Shaping a minibinder against a bacterial single-stranded DNA-binding protein

A threonine on a beta strand sits at the heart of this site, with greasy leucine and isoleucine side chains around it and a glutamate a little way along the chain. It belongs to the target, the single-stranded DNA-binding protein from Burkholderiaceae.

Target sequence: MPNRIEITGNLGGAPTSRHVDTANGRRQVTQFSVMADDYRRLPNGELEQVGGFWTRVSVWEPQAERVARLLSKGARVHVVGTMRLNIWEDEHNEKQTGIDITADSVFLHLGRVDSVTYRRREDDAGAGAPPATHAPAHFEPQTDDL

The starting design is a helical minibinder of 83 residues: SRYRKARALFKTILSEIIKEEKASEEALKLLKEVVKKYGVNEFQLFIFFNEALAKAKTRKQRRALFEAFSVALEKIKKLEKEQ

Computed backbone of the complex, before any changes:
Amino acid sequence: MPNRIEITGNLGGAPTSRHVDTANGRRQVTQFSVMADDYRRLPNGELEQVGGFWTRVSVWEPQAERVARLLSKGARVHVVGTMRLNIWEDEHNEKQTGIDITADSVFLHLGRVDSVTYRRREDDAGAGAPPATHAPAHFEPQTDDL
Amino acid sequence: SRYRKARALFKTILSEIIKEEKASEEALKLLKEVVKKYGVNEFQLFIFFNEALAKAKTRKQRRALFEAFSVALEKIKKLEKEQ
């Protein structure tokens, strides 16, 4: 599809979520804006930012609820999806343009993440116990299977 | 860089359109030349145009920008048919 796009950038504001009627029933959609990076690689391997552009991202269920709950203004994300170029008239009869993306996937960029907490039902007593490990406390590579 | 040069030229031409509140024949001709020379596509046109719209403050400025957008878009579509 000539309309496929991948962007990386920061949210301009908190996501908004709503339910809408569709041909497949009432579905949740979450929308947010992203200032997408526009970079190129220089011959010396460095990246040069050549600008940025605003996009409006829509995320449908099942991801819509998590995006609405977990993302906030300034969060940095990578978005993969289908792009549409729109022209419309606003409530003041002024023409507007927009770059809309219907997301297949939204990934949180870890560069600005301080911590990640997973729900732990076995923690009690108001203490923030470390997350339970799902594997041995340390990892040793298997030398014989490489 | 073809993209960087096209973006800079668009920014300059669109800034002049905003300043004059008018899409002059010379400005429109220059936009069409940039589209052809650098192979500007519809997505890039939207990027360049949205940047200019963010700077427009009056109805006259916005109208001039949309005239320029329409002319550039028509040029892009014409070039695509010639392939």

The threonine is target T97. The binder's third and fourth helices lie against it and its neighbors, while the first helix reaches target V50 and G52. All structures and outcomes here are model predictions, so experiments could tell a different story. Each design is made from, and compared with, the best one so far, called the baseline.

The first design is E42H+F43D+F49K, all in helix 3. E42 rests on target L85, F43 on target I5, F53 and M83, and F49 on target T97. The result is inferior by the score, and the starting baseline stays. The binder cannot be placed with confidence, plausibly because two aromatic rings have become charges against a largely nonpolar surface.

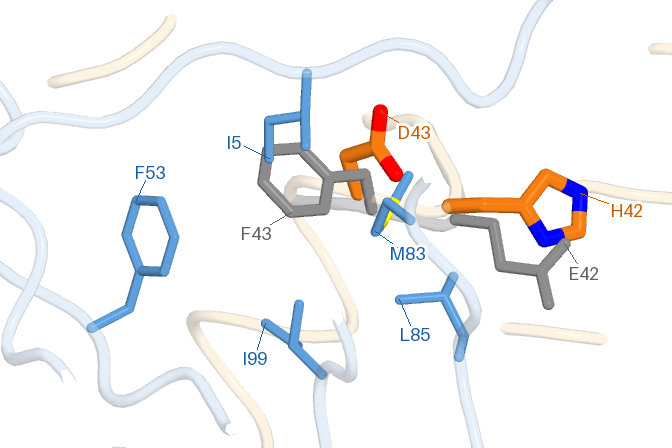
F43D and E42H overlaid on the baseline pose near target I5, F53, M83 and L85, with old side chains gray, new ones orange and target residues blue. Dashes in these pictures mark polar contacts in a single prediction; the discussion ignores those that don't recur across predictions.

Y3W+F66I enlarges the helix 1 residue that touches target V50 and removes a helix 4 ring lying along target K95, Q96 and T97. By the score this design is inferior, and it has no reliable pose. A branched isoleucine may cover the strand less well than a flat ring, though the tryptophan could also be responsible.

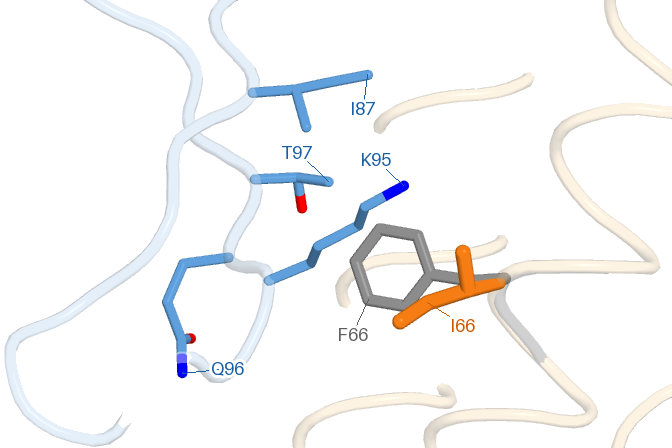
F66I overlaid on the baseline pose, beside target I87, K95, Q96 and T97.

F46V shrinks a helix 3 residue that contacts target L85, I87, T97 and I99. It comes out inferior by the score, with the binder's position uncertain. In this sequence, the smaller side chain perhaps gives up packing that nothing else makes up for.

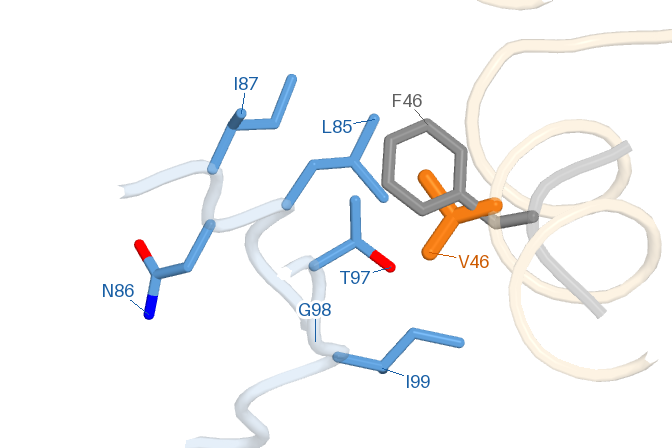
F46V among target L85, I87, T97 and I99.

E42Q+F46V+L53R combines that valine with replacements for E42, which sits on target L85, and binder L53, which only grazes target T97. This design is far superior by the score and becomes the baseline.

The binder shifts on the target. V46 now fits against target L85, T97, G98 and I99, while Q42 just brushes L85. Binder R53 forms a salt bridge with target E94 and a hydrogen bond to target Q96, and binder N50 gains a hydrogen bond to the backbone of T97. A likely reading is that the arginine supplies a polar anchor while the small valine lets the helix settle against the strand. No single replacement can take the credit, but the effect of valine evidently depends on its company.

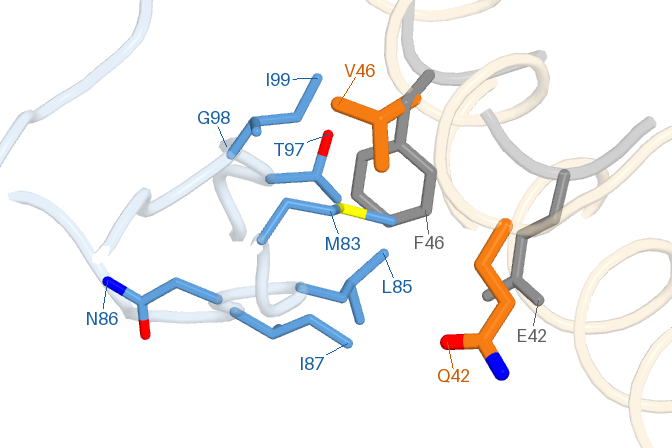
F46V and E42Q with target L85, I87, T97, G98 and I99.

I47V trims a methyl group from a helix 3 residue touching target F53 and I99. The score is about level, so the baseline keeps isoleucine. V47 still meets target F53 but no longer I99, and binder F66 loses target T97, which suggests some slack in these contacts.

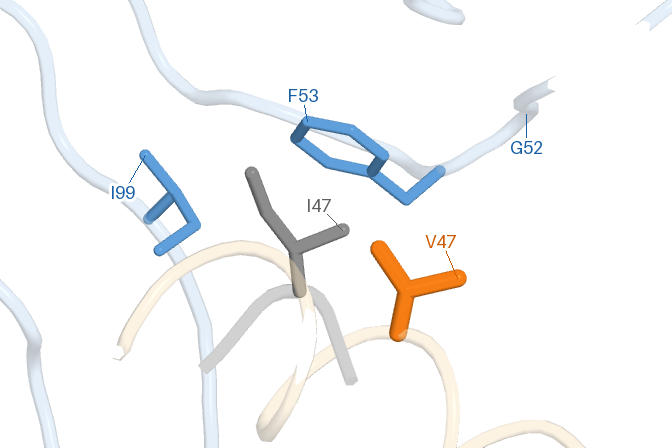
I47V beside target G52, F53 and I99.

I47F+R59P+F66L enlarges that same isoleucine and alters helix 4. There, R59 hydrogen-bonds to the backbone of target H92 and lies against target E94 in a salt bridge, while F66 covers target I87, K95 and T97. The design proves far inferior by the score, and no dependable pose emerges. Proline cannot reproduce the arginine's polar contacts, but crowding at 47 or the lost ring at 66 might matter as much.

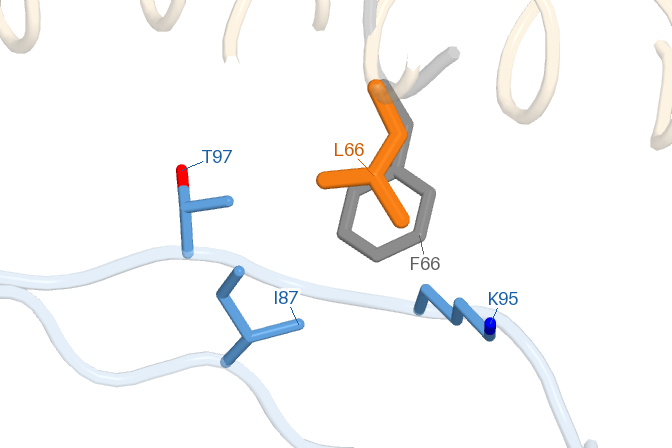
F66L against target I87, K95 and T97.

In L30E+V46M+R59E, the old residues are a helix 2 leucine with no lasting target contact, the valine over target L85 and T97 to I99, and the arginine at target H92 and E94. By the score, the combination is far inferior. Its placement is unresolved, but glutamate at 59 would be expected to repel target E94, and methionine may be too long for the valine's niche.

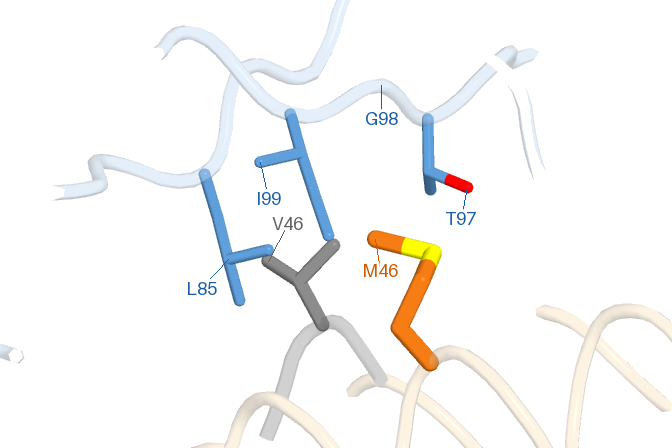
V46M with target L85, T97, G98 and I99.

F66D puts aspartate in place of the ring covering target I87, K95 and T97. This replacement alone makes the design far inferior by the score and leaves it without a trustworthy pose. A short, charged side chain probably pays heavily for leaving water and offers little packing in return.

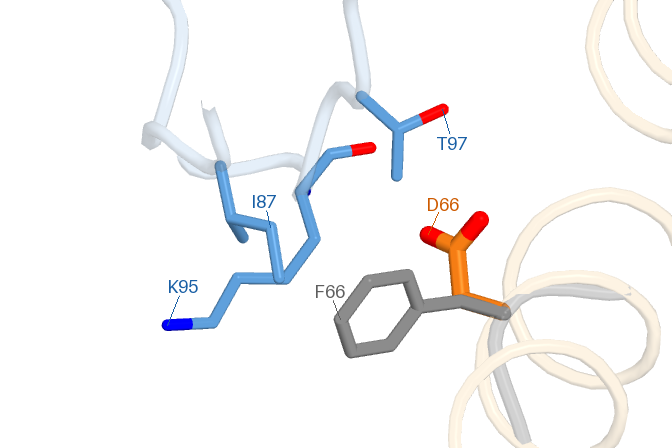
F66D overlaid on the baseline pose, near target I87, K95 and T97.

L28K adds a charge in helix 2, where the leucine makes no steady contact with the target. The score hardly moves, and the replacement is not kept. The lysine also stays clear of the target, which probably explains the indifference.

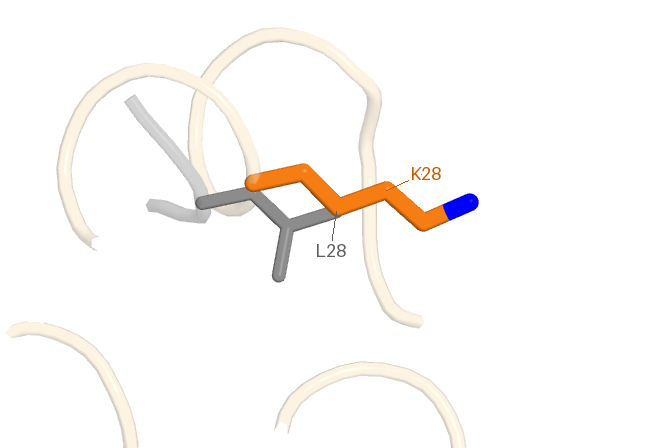
L28K, with no target residue near enough to draw.

F43V+R53G+F69S makes three side chains smaller. F43 lies on target M83 and I99, R53 engages target E94 and Q96, and F69 in helix 4 covers target L85, I87 and T97. The outcome is far inferior by the score, with no clear docking position. Losing nonpolar bulk and a salt bridge together is a likely cause, and glycine may also loosen helix 3.

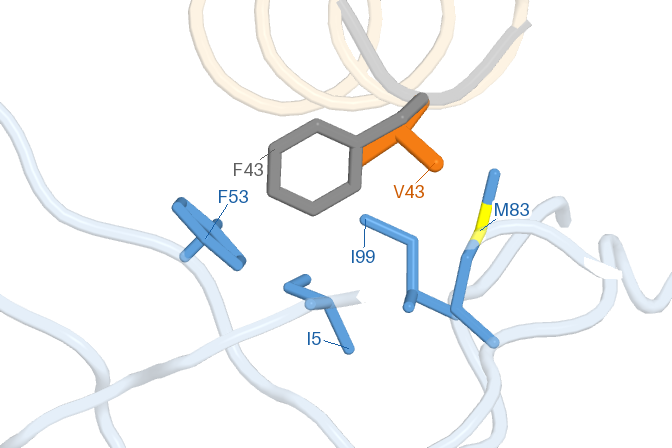
F43V overlaid on the baseline pose, near target I5, F53, M83 and I99.

V46M+I47M+R53L puts methionines where V46 meets target L85 and T97 to I99 and where I47 meets target F53 and I99. It also restores leucine in place of the arginine that reaches target E94 and Q96. This design is far inferior by the score and cannot be positioned reliably. Leucine cannot make the salt bridge, and the flexible methionines may fit less neatly than compact, branched residues.

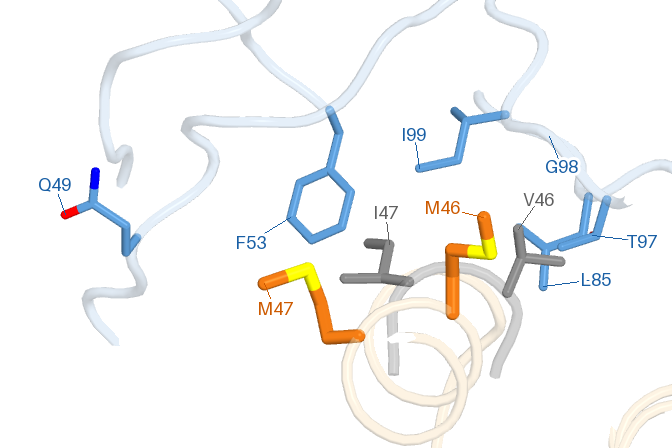
V46M and I47M with target F53, L85, T97 and I99.

F66W offers a larger ring to the surface formed by target I87, K95 and T97. The design is superior by the score and takes over as the baseline. W66 keeps those contacts and adds target Q96, so its broad indole probably covers the strand more fully.

The rest of the interface adjusts. Binder Y3 and Q42 gain packing on target V50 and L85 respectively, and binder F69 lets go of target I87. R53 loses its hydrogen bond to target Q96, and N50 loses one to target T97 while keeping the one to its backbone.

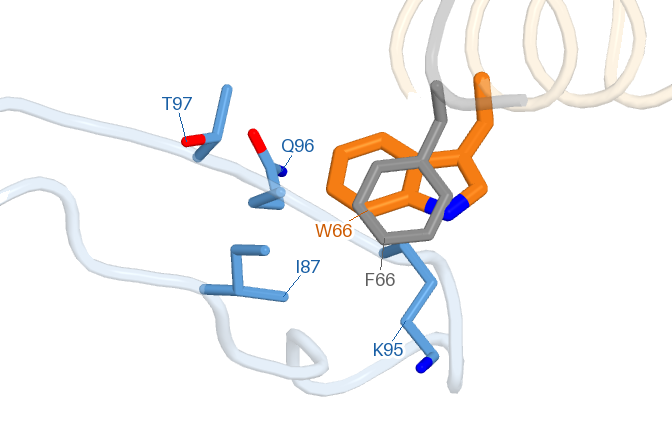
F66W along target I87, K95, Q96 and T97.

F43L+A68G changes the ring on target M83 and I99, along with a helix 4 alanine that has no stable target contact. The pair is superior by the score, and both replacements enter the baseline. L43 reaches target F53 as well as M83 and I99, G68 stays off the target, and Y3 loses target V50. Leucine may match this hydrophobic patch better than a rigid ring does, although a contribution from the glycine cannot be excluded.

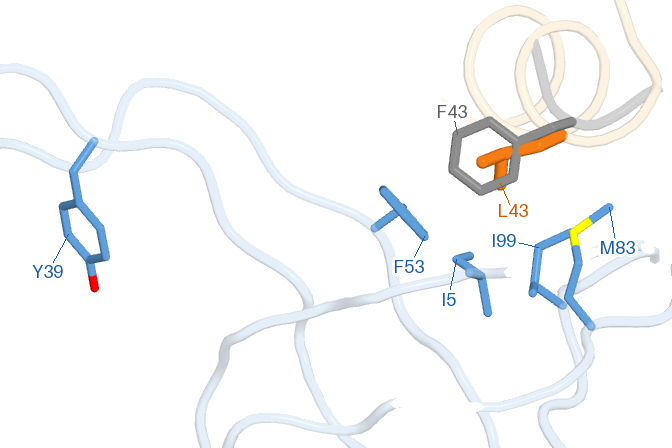
F43L among target I5, Y39, F53, M83 and I99.

L43A+R62M cuts back the leucine on target F53, M83 and I99 and replaces a helix 4 arginine that forms a salt bridge with target E94. By the score it is far inferior, and its pose is uncertain. Alanine is probably too short to fill the patch, and methionine has no charge to offer the glutamate.

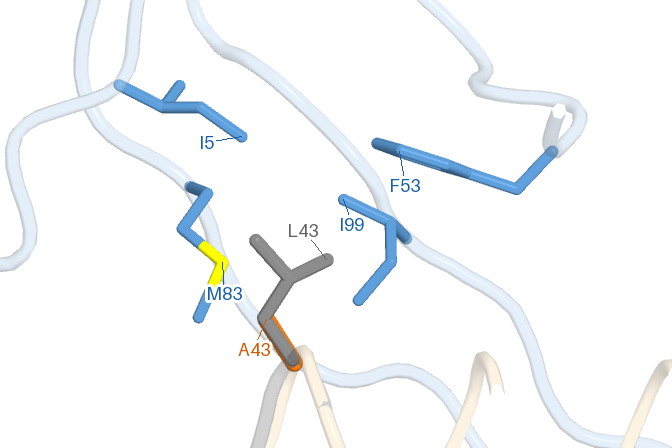
L43A overlaid on the baseline pose, near target I5, F53, M83 and I99.

N50T+R59L+F69Y alters the asparagine bonded to the backbone of target T97, the arginine at target H92 and E94, and the ring on target L85 and T97. The design is far inferior by the score, with no convincing placement. Threonine may not reach the backbone, leucine cannot pair with a charge, and tyrosine may bury a hydroxyl, but these possibilities cannot be separated.

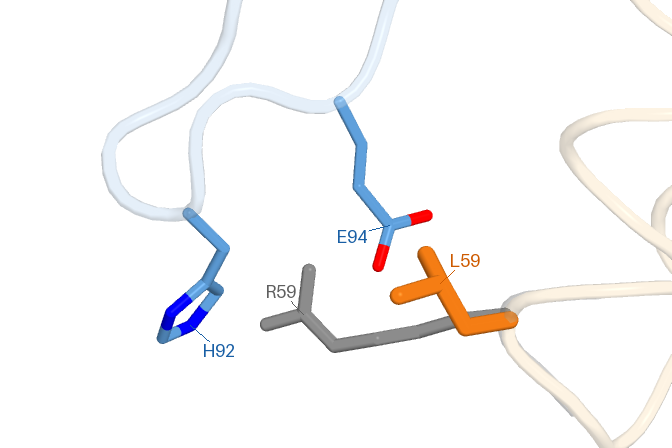
R59L overlaid on the baseline pose, beside target H92 and E94.

K78E reverses a helix 4 charge that has no regular partner on the target. It is roughly equal by the score, so the baseline stands. E78 finds no partner either. Elsewhere, binder Y3 and I47 pick up target V50 and binder L43 picks up target Y39, yet these added contacts bring no evident benefit.

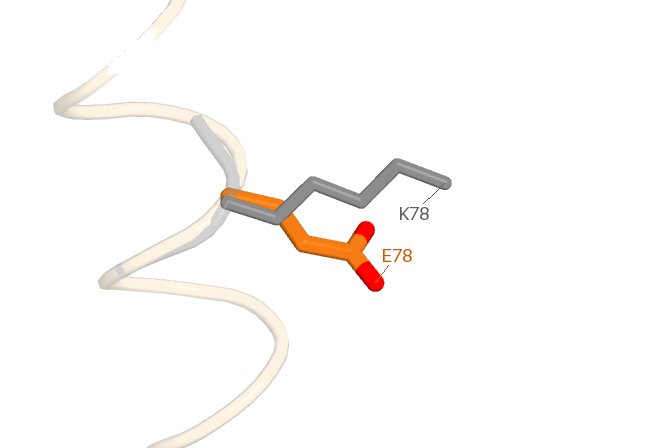
K78E, with the old binder overlaid on the new pose and no target residue close enough to show.

R59E+R62K+W66F changes two arginines paired with target E94, of which R59 also bonds to target H92, and the tryptophan spanning target I87 and K95 to T97. The result is far inferior by the score. K62 preserves a salt bridge to E94, but E59 makes no steady contact, and F66 covers only I87 and K95.

Binder Q42 also loses target L85. Gains elsewhere do not compensate: Y3 meets target E48, F69 regains target I87, and N50 recovers a hydrogen bond to target T97. The reversed charge and the smaller ring are the likeliest causes.

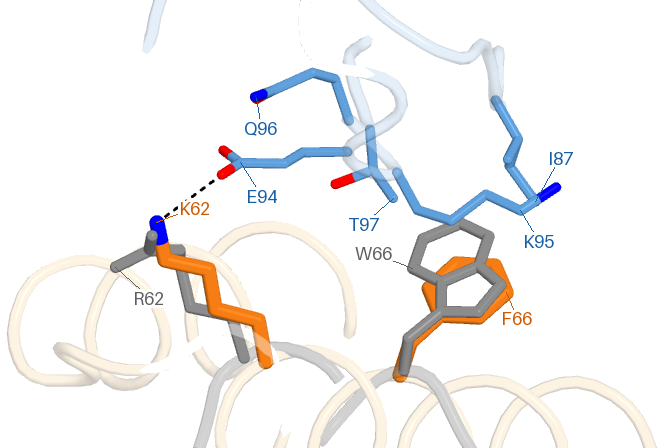
W66F and R62K with target I87, E94, K95, Q96 and T97.

R59I+W66Q puts a nonpolar residue where arginine meets target H92 and E94, and a polar one where tryptophan lies across target I87 and K95 to T97. The design is far inferior by the score and lacks a credible pose. Each replacement seems to offer the opposite of the chemistry its patch prefers.

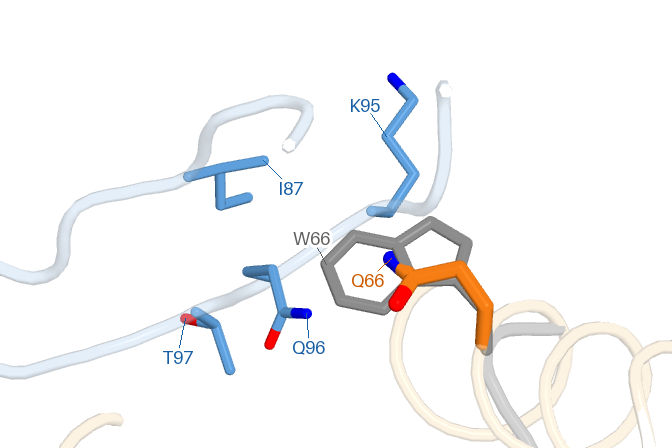
W66Q overlaid on the baseline pose, near target I87, K95, Q96 and T97.

The best design overall carries E42Q+F43L+F46V+L53R+F66W+A68G. It is far superior to the start by the score, and its interface is predicted with confidence.

Final sequence: SRYRKARALFKTILSEIIKEEKASEEALKLLKEVVKKYGVNQLQLVIFFNEARAKAKTRKQRRALWEGFSVALEKIKKLEKEQ

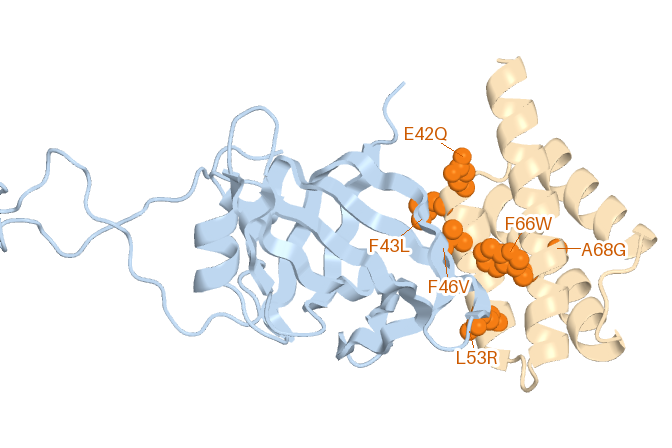
The final complex, with the target pale blue, the binder pale orange and the side chains that differ from the start as orange spheres.

The predictions favor a binder that lays fitted hydrophobic side chains across the target's strands. On helix 3, that means leucine at 43 for target F53, M83 and I99, isoleucine or valine at 47, and valine at 46, which is favored in the company of Q42 and R53 but not alone. Binder F49 rests on target T97, and N50 hydrogen-bonds to its backbone. On helix 4, position 66 calls for a broad aromatic, with tryptophan the best tried, while F69 and L73 cover target L85.

Beside that packing, the predictions favor positive charge around target E94, supplied by arginines at binder positions 53, 59 and 62. Every design that replaces one of them is far inferior by the score, though always with other replacements present. The clearest thing to avoid is aspartate at 66. Combined replacements also argue against other nonaromatic residues there, a small or charged residue at 43, methionine at 46, and an acidic or nonpolar residue at 59.